The target is the archaeal prefoldin subunit beta: MSSNQQIPPLVQEQLAKLQQTQQNLQSILAQKQQLEFDKLETEKALEELQKANDDDMVFKHAGTILIKSNKKDLIEELDEKKELAKTKASLLTKQEERLKITLKEGETKIQEMIKNQSVAGTQQPQHDEPRK

The starting binder is this nanobody, numbered sequentially along its chain: EVQLVESGGGVVQPGGSLRLSCAASGFTGNMLLIYWYRQAAGIERELIASIGMAGTTSYVDSVKGRFTISRDNSENTMYLQMNSLRAEDTGLYYCTAFANPNPGVPGGIDLYWGQGTLVTVSS

The two are predicted to dock like this:
């Protein structure tokens, strides 16, 4: 059974912000992971295209269908995709760092609030003895 | 139902070590902020260590360098490694946590307490 003490409204607000920040961080981390998989696929495609002959028929995915392309155009498209992925990765990393800082600041603030005042955990509970 | 259960308490000589564990059960969510408190006989309960989701730790001066708090989110378990124990460390040790047992519901955060595990440091 929880001790069912009343968490002060100001502390409840900070805890809710902390939980939201953690959820945002998890979303950013998931996006970074997906981006890394996309980057590896692009790099593999570029590697295989370099092995192909200039006259080889090549195709690119457009959703569930294949569209005819040529080696030169596809390499250019994949190189652009690779550069955009690098930019997106940098932005996601900056967002991750900011969210981690915000998370640590929120945790520190709540710890100070608990030390100084208002969370009932500083008062004696009804049970003073261990269960065994 | 959500429960925190401490273990690892016992009798140890000064200078010895103990590792306390606190296992959470009864929910699938993550604990947000986790604390260890201690209470010696006749004294008010004292916050001694805390750890957050980002791994941010805090300690009171009397335990810095001797105690280490840690958490394993995959097991919903937290630990307090206590080294270089002293007689004044004797007391009942509680784990507590702010947690949301229904993580999809905003504002469902509550404070949970364990029942305590006794640590006795005596020669």
């Amino acid at each position: 059974m929880s001790s069912n003490q009343q968490i002060p409204p100001l502390v409840q607000e900070q805890l809710a912000k902390l939980q939201q920040t953690q959820q945002n961080l998890q979303s950013i981390l998931a996006q970074k992971q997906q981006l890394e998989f996309d980057k590896l696929e692009t790099e593999k495609a570029l590697e295989e295209l370099q092995k192909a002959n200039d006259d080889d028929m090549v195709f690119k995915h457009a959703g569930t269908i294949l569209i005819k392309s040529n080696k030169k155009d596809l390499i250019e498209e994949l190189d652009e995709k690779k550069e955009l992925a690098k930019t997106k990765a940098s932005l996601l990393t900056k967002q991750e760092e900011r969210l981690k800082i915000t998370l640590k600041e929120g945790e520190t603030k709540i710890q100070e609030m608990i030390k100084n005042q208002s969370v009932a955990g500083t008062q004696q509970p009804q049970h003073d003895e261990p269960r065994k | 139902e959500v429960q925190l259960v401490e273990s690892g308490g016992g009798v140890v000589q000064p200078g010895g070590s103990l590792r306390l564990s606190c296992a959470a059960s009864g929910f699938t969510g993550n604990m947000l902020l986790i604390y260890w408190y201690r209470q010696a006989a006749g004294i008010e309960r004292e916050l001694i260590a805390s750890i957050g989701m980002a791994g941010t730790t805090s300690y009171v001066d009397s335990v810095k360098g001797r105690f280490t708090i840690s958490r394993d989110n995959s097991e919903n378990t937290m630990y307090l490694q206590m080294n270089s124990l002293r007689a004044e460390d004797t007391g009942l040790y509680y784990c507590t946590a702010f947690a949301n047992p229904n993580p999809g519901v905003p504002g469902g955060i509550d404070l949970y307490w364990g029942q305590g595990t006794l640590v006795t440091v005596s020669s």

Every structure and every effect on binding described here comes from calculation, not experiment.

## Position 111

What does L111E, an acid in place of a CDR3 leucine, do for the binder? Computed binding goes up sharply, and the variant becomes the reference. Leu111 only grazes the target's Ser2, Gln5, Ile7 and Val119, and Glu111 grazes Ile7 alone. Elsewhere, binder Thr56 settles against target Glu107 and Thr108, while binder Leu33 trades target Leu18 for Gln111. These small shifts do not clearly explain so large a gain.

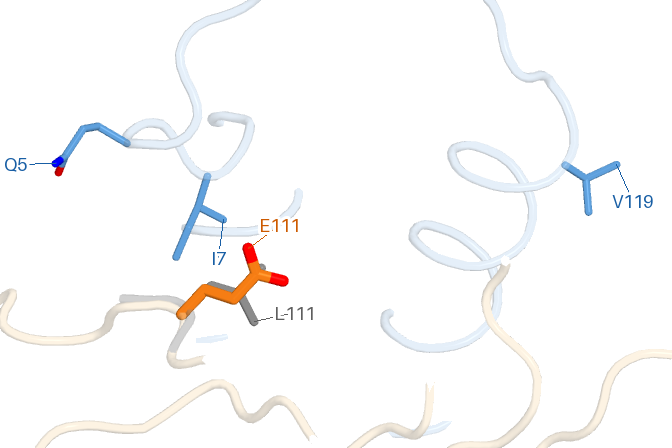
L111E beside target Gln5, Ile7 and Val119, with the old side chain gray, the new one orange and target residues blue. Here and below, any dashes link polar atoms that lie close in one sampled model; only those that persist from model to model count as bonds in the text.

## Positions 53, 58 and 110

Do M53L, S58D and D110E help? The modelled interaction hardly changes, so the reference stays. Leu53 keeps methionine's contacts, and Glu110 reaches target Ser3. Asp58 exchanges packing against target Gln111 for a salt bridge to Lys115, but binder Asn100 loses its hydrogen bond to target Gln19. Gains and losses may cancel.

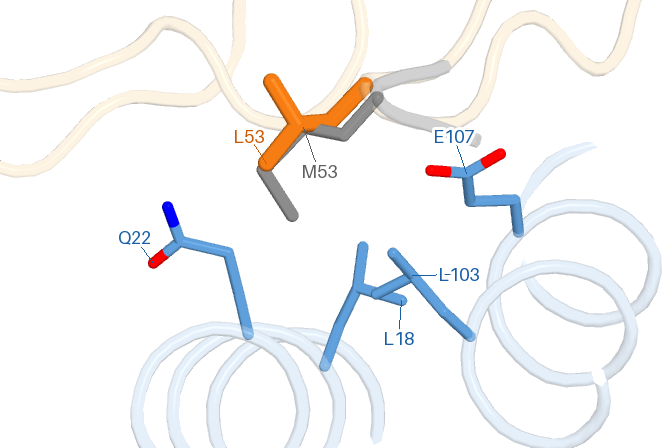
M53L with target Leu18, Gln22, Leu103 and Glu107.

## Positions 50 and 109

What about S50K with I109V? The calculation strongly disfavors the pair and finds no reliable pose. In the reference, Ser50 hydrogen-bonds to target Gln111, and Ile109 rests on target Leu15 and Gln19. A long, charged lysine may not fit where serine does, though the shorter valine could share the blame.

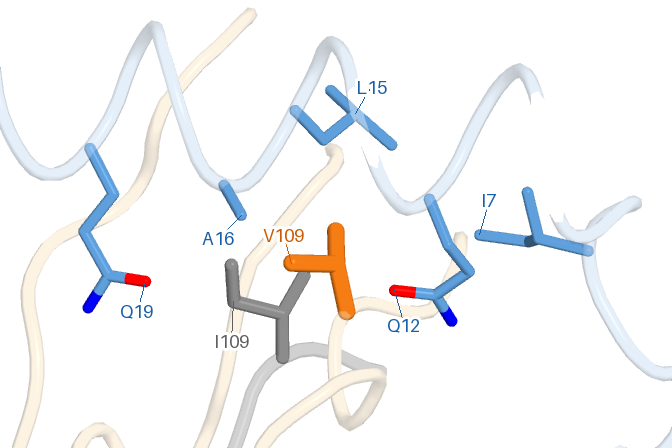
I109V with target Ile7, Gln12, Leu15, Ala16 and Gln19.

## Positions 50, 98 and 110

How does the binder respond to S50T, F98A and D110P? Its modelled interaction gets weaker. Thr50 keeps the hydrogen bond to target Gln111, and Pro110 remains peripheral. Phe98, however, spans target Ile7, Leu15 and Ile114, whereas alanine reaches only Leu15. Uncovering this hydrophobic patch is a plausible cost, although other contacts change too, including a lost hydrogen bond to target Gln19.

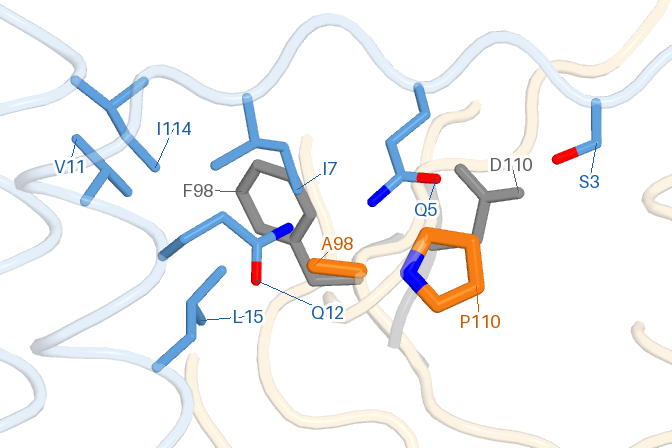
F98A and D110P with target residues including Ile7, Leu15 and Ile114.

## Positions 33, 54 and 109

What happens with three polar replacements, L33N, A54S and I109T? By the model, this variant is much less likely to bind, and its placement is uncertain. The original side chains each meet a hydrophobic target residue: Ile110, Leu103 and Leu15, respectively. Polar groups probably pay to shed water there, but no single mutation can be blamed.

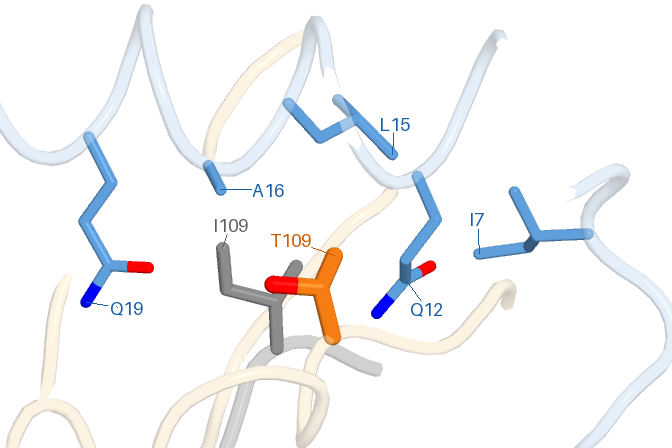
I109T with target residues including Leu15 and Gln19.

## Serine at 52

Does a mutation as small as G52S matter? It is predicted to be severely damaging. Gly52 in CDR2 lies just within reach of target Glu107 and Gln111, and with serine no dependable pose emerges. This suggests there is little room for a side chain.

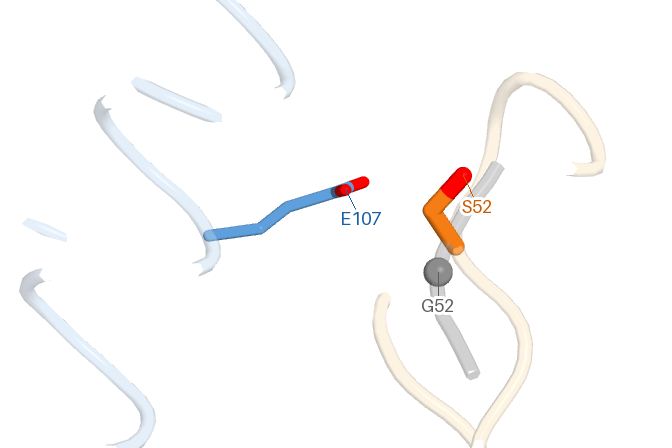
G52S beside target Glu107.

## Positions 32 and 53

What do two aromatic rings, from L32F and M53W, bring? They are predicted to be tolerated, without clear gain, and the reference stands. Phe32 keeps target Gln19 and swaps Leu15 for Leu18 and Gln22. Trp53 adds target Leu25 and Leu103 to methionine's contacts. Touching more of the target need not raise computed binding.

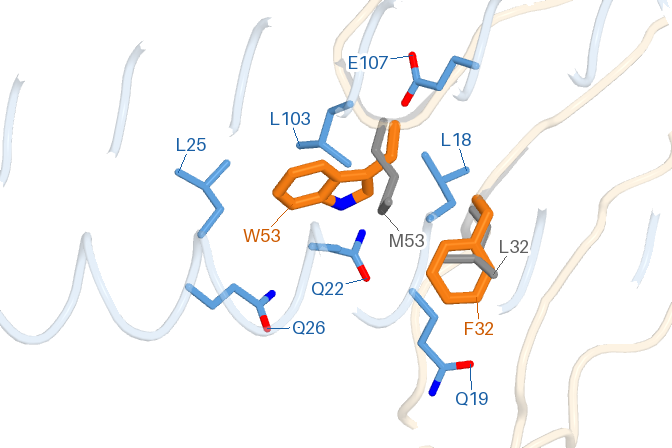
L32F and M53W with target residues including Leu18, Gln19, Gln22, Leu25 and Leu103.

## Positions 33 and 53

And if one hydrophobic shape replaces another, as in L33M and M53I? The calculation favors this variant, which becomes the reference. Leu33 touches target Ile110 and Gln111; Met33 keeps both and adds Leu18 and Glu107. Ile53 preserves the packing against target Gln22 and the backbone hydrogen bond to Glu107. Flexible Met33 may fill the space between the target's helices better, although its effect is not isolated and a few CDR2 contacts are lost.

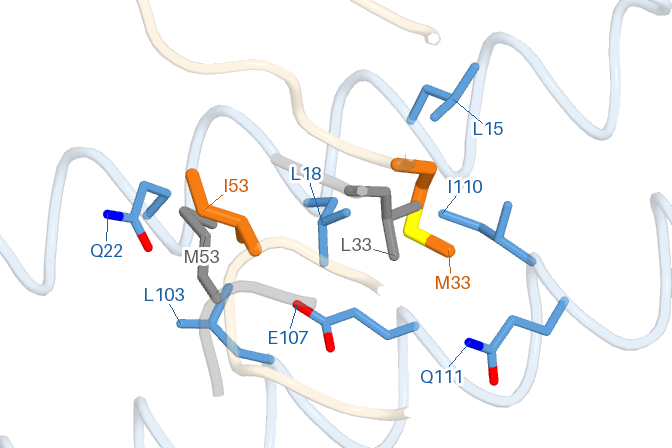
L33M and M53I with target residues including Leu18, Gln22, Glu107 and Ile110.

## Positions 32, 100 and 105

Where do L32S, N100L and V105K lead? Computed binding falls steeply, and the complex cannot be placed with confidence. In the reference, Leu32 and Asn100 both meet target Gln19, the latter with a hydrogen bond, while Val105 has no steady partner. Losing leucine's bulk at 32 may matter, but the three effects cannot be separated.

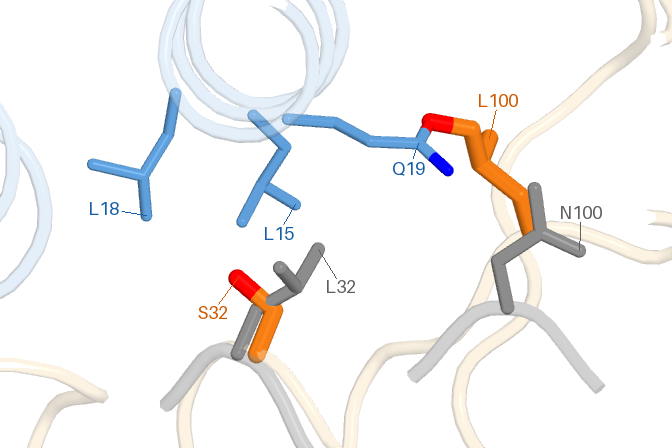
L32S and N100L with target Leu15, Leu18 and Gln19.

## Positions 100 and 107

Do N100E and G107Q in CDR3 shift the balance? Computed binding stays about level, and neither is kept. Like asparagine, Glu100 lies against target Gln19 and hydrogen-bonds to it. Binder Gln107 merely brushes that residue, where glycine has no steady contact, so the interface is much the same.

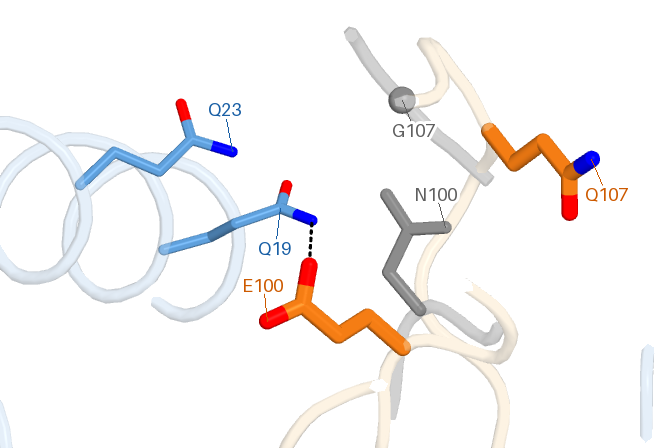
N100E and G107Q with target Gln19 and Gln23.

## Positions 34, 35 and 100

What follows from I34M, Y35F and N100V? The modelled interaction gets stronger, and all three enter the reference. Residue 34 has no steady target contact either way, and Phe35 covers target Ile114 as tyrosine does. Val100 still touches target Gln19 but gives up the hydrogen bond, which binder Asn30 now supplies. Binder Tyr59 also regains a backbone hydrogen bond to target Lys115. Position 100 apparently need not be polar, though the credit belongs to the set.

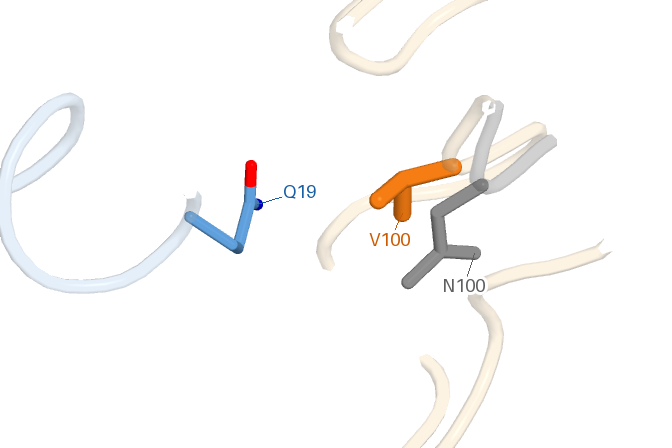
N100V beside target Gln19.

## Positions 30, 53 and 56

How do N30L, I53V and T56R fare? The calculation disfavors them. Leu30 touches target Gln22 instead of bonding to Gln19, while Val53 keeps isoleucine's contacts. Arg56 retains its backbone bonds, but its side chain hydrogen-bonds to target Thr108 instead of Glu107, despite the opposite charges. Either lost bond could contribute.

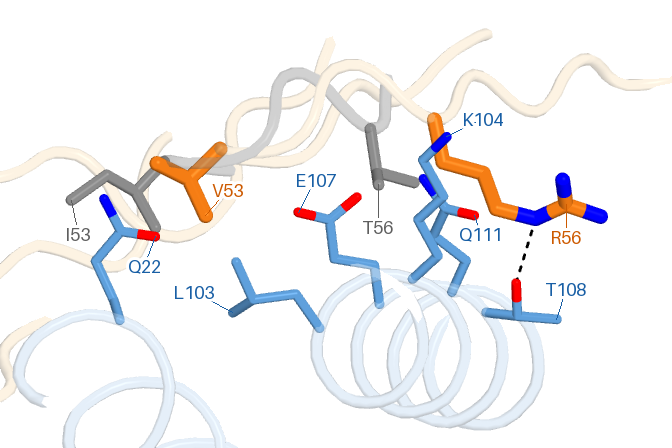
T56R and I53V with target residues including Gln22, Glu107 and Thr108.

## Positions 56 and 109

What of T56H paired with I109V? Computed binding goes down. Valine still reaches target Leu15. His56 spreads over target Lys104, Glu107 and Thr108, but its side-chain hydrogen bond also moves from Glu107 to Thr108, and binder Asn30 lets go of target Gln19. The same two bonds vanish as in the previous variant, which suggests they matter.

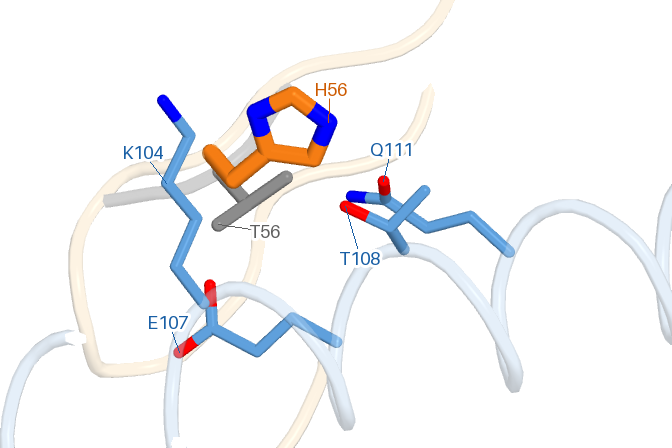
T56H with target Lys104, Glu107, Thr108 and Gln111.

## Leucine at 52

What does G52L do on its own? The modelled interaction becomes far weaker. Leucine presses on target Glu107, Ile110 and Gln111, where glycine makes almost no contact, but the pose shifts and binder Met33 loses target Leu18, Glu107 and Gln111. Together with the serine result, this points to a lack of space, whatever the polarity.

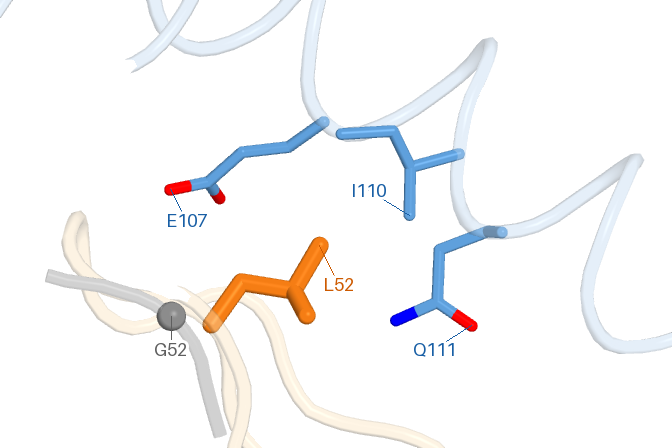
G52L with target Glu107, Ile110 and Gln111.

## Positions 54, 56 and 98

What comes of enlarging three side chains through A54Y, T56Q and F98Y? The combination is predicted to be highly damaging. Tyr98 keeps phenylalanine's contacts, Tyr54 adds target Leu25, and Gln56 moves to target Lys104 and Thr108. However, the hydrogen bonds from Ala54 and Thr56 to target Glu107 disappear, as does Thr56's to Gln111. Disruption of this CDR2 network is a likely cause.

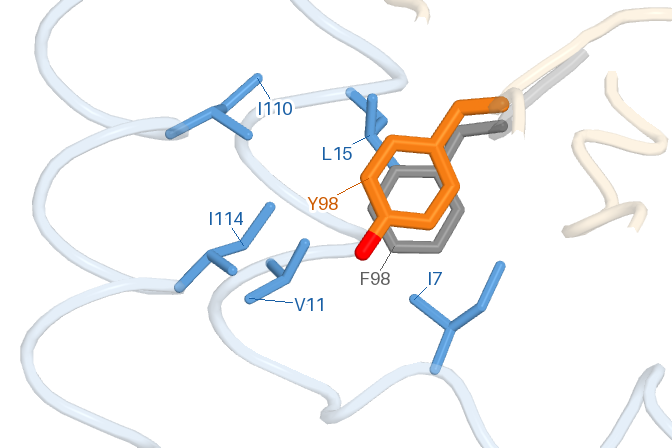
F98Y with target Ile7, Val11, Leu15, Ile110 and Ile114.

## Positions 32, 35 and 111

How does the model judge L32D, F35W and E111D? It finds the variant far less likely to bind, with no trustworthy pose. In the reference, Leu32 lies on target Leu15 and Gln19, Phe35 covers target Ile114, and Glu111 only skims target Ile7. Charge at 32 or bulk at 35 could spoil the packing, though the shorter acid may also contribute.

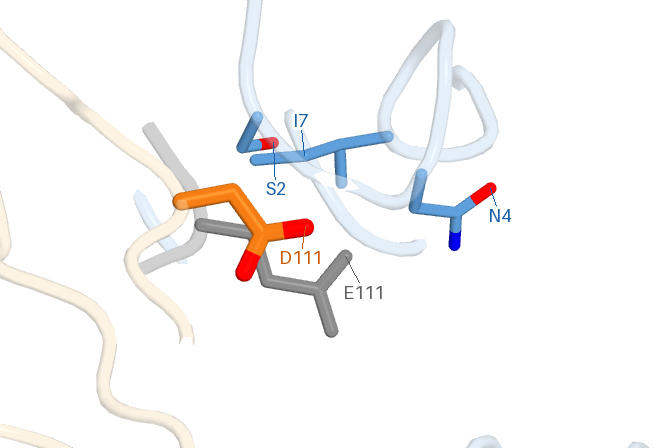
E111D, laid onto the reference pose, with target Ser2, Asn4 and Ile7.

## What the target wants

The best design carries L33M, I34M, Y35F, M53I, N100V and L111E. The calculation strongly favors it over the start, with moderate confidence in its interface.

Its sequence is: EVQLVESGGGVVQPGGSLRLSCAASGFTGNMLMMFWYRQAAGIERELIASIGIAGTTSYVDSVKGRFTISRDNSENTMYLQMNSLRAEDTGLYYCTAFAVPNPGVPGGIDEYWGQGTLVTVSS

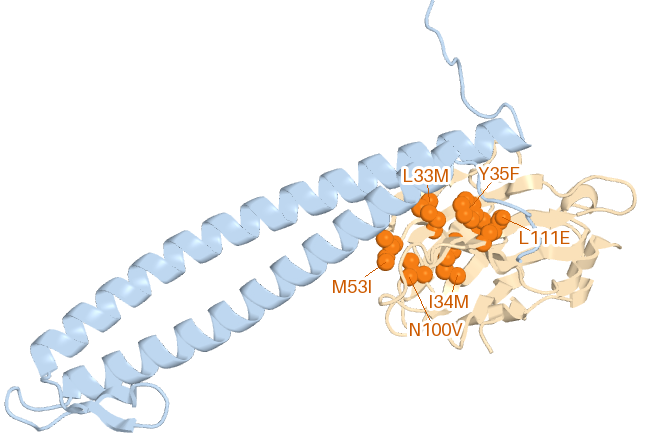
The final complex, with the target pale blue, the binder pale orange and side chains that differ from the start as orange spheres.

The predictions favor hydrophobic cover for the target's helices: binder Met33 on target Leu18 and Ile110, Phe35 and Leu47 on target Ile114, Leu32 and Ile109 on target Leu15, and Phe98 across target Ile7, Val11, Leu15 and Ile114. They also favor a compact CDR2, with Gly52 leaving room and Ser50, Thr56 and the backbone at 53 and 54 hydrogen-bonding to target Glu107 or Gln111. Binder Asn30 and Val100 share target Gln19. Binder position 53 accepts several hydrophobic side chains, and at peripheral position 111 glutamate is much preferred to leucine.

Above all, the predictions argue against a side chain at binder position 52. Less certainly, because these mutations come in groups, they discourage bulk at 50, 54 and 56, polar residues at 32, 33 and 109, and removal of the ring at 98.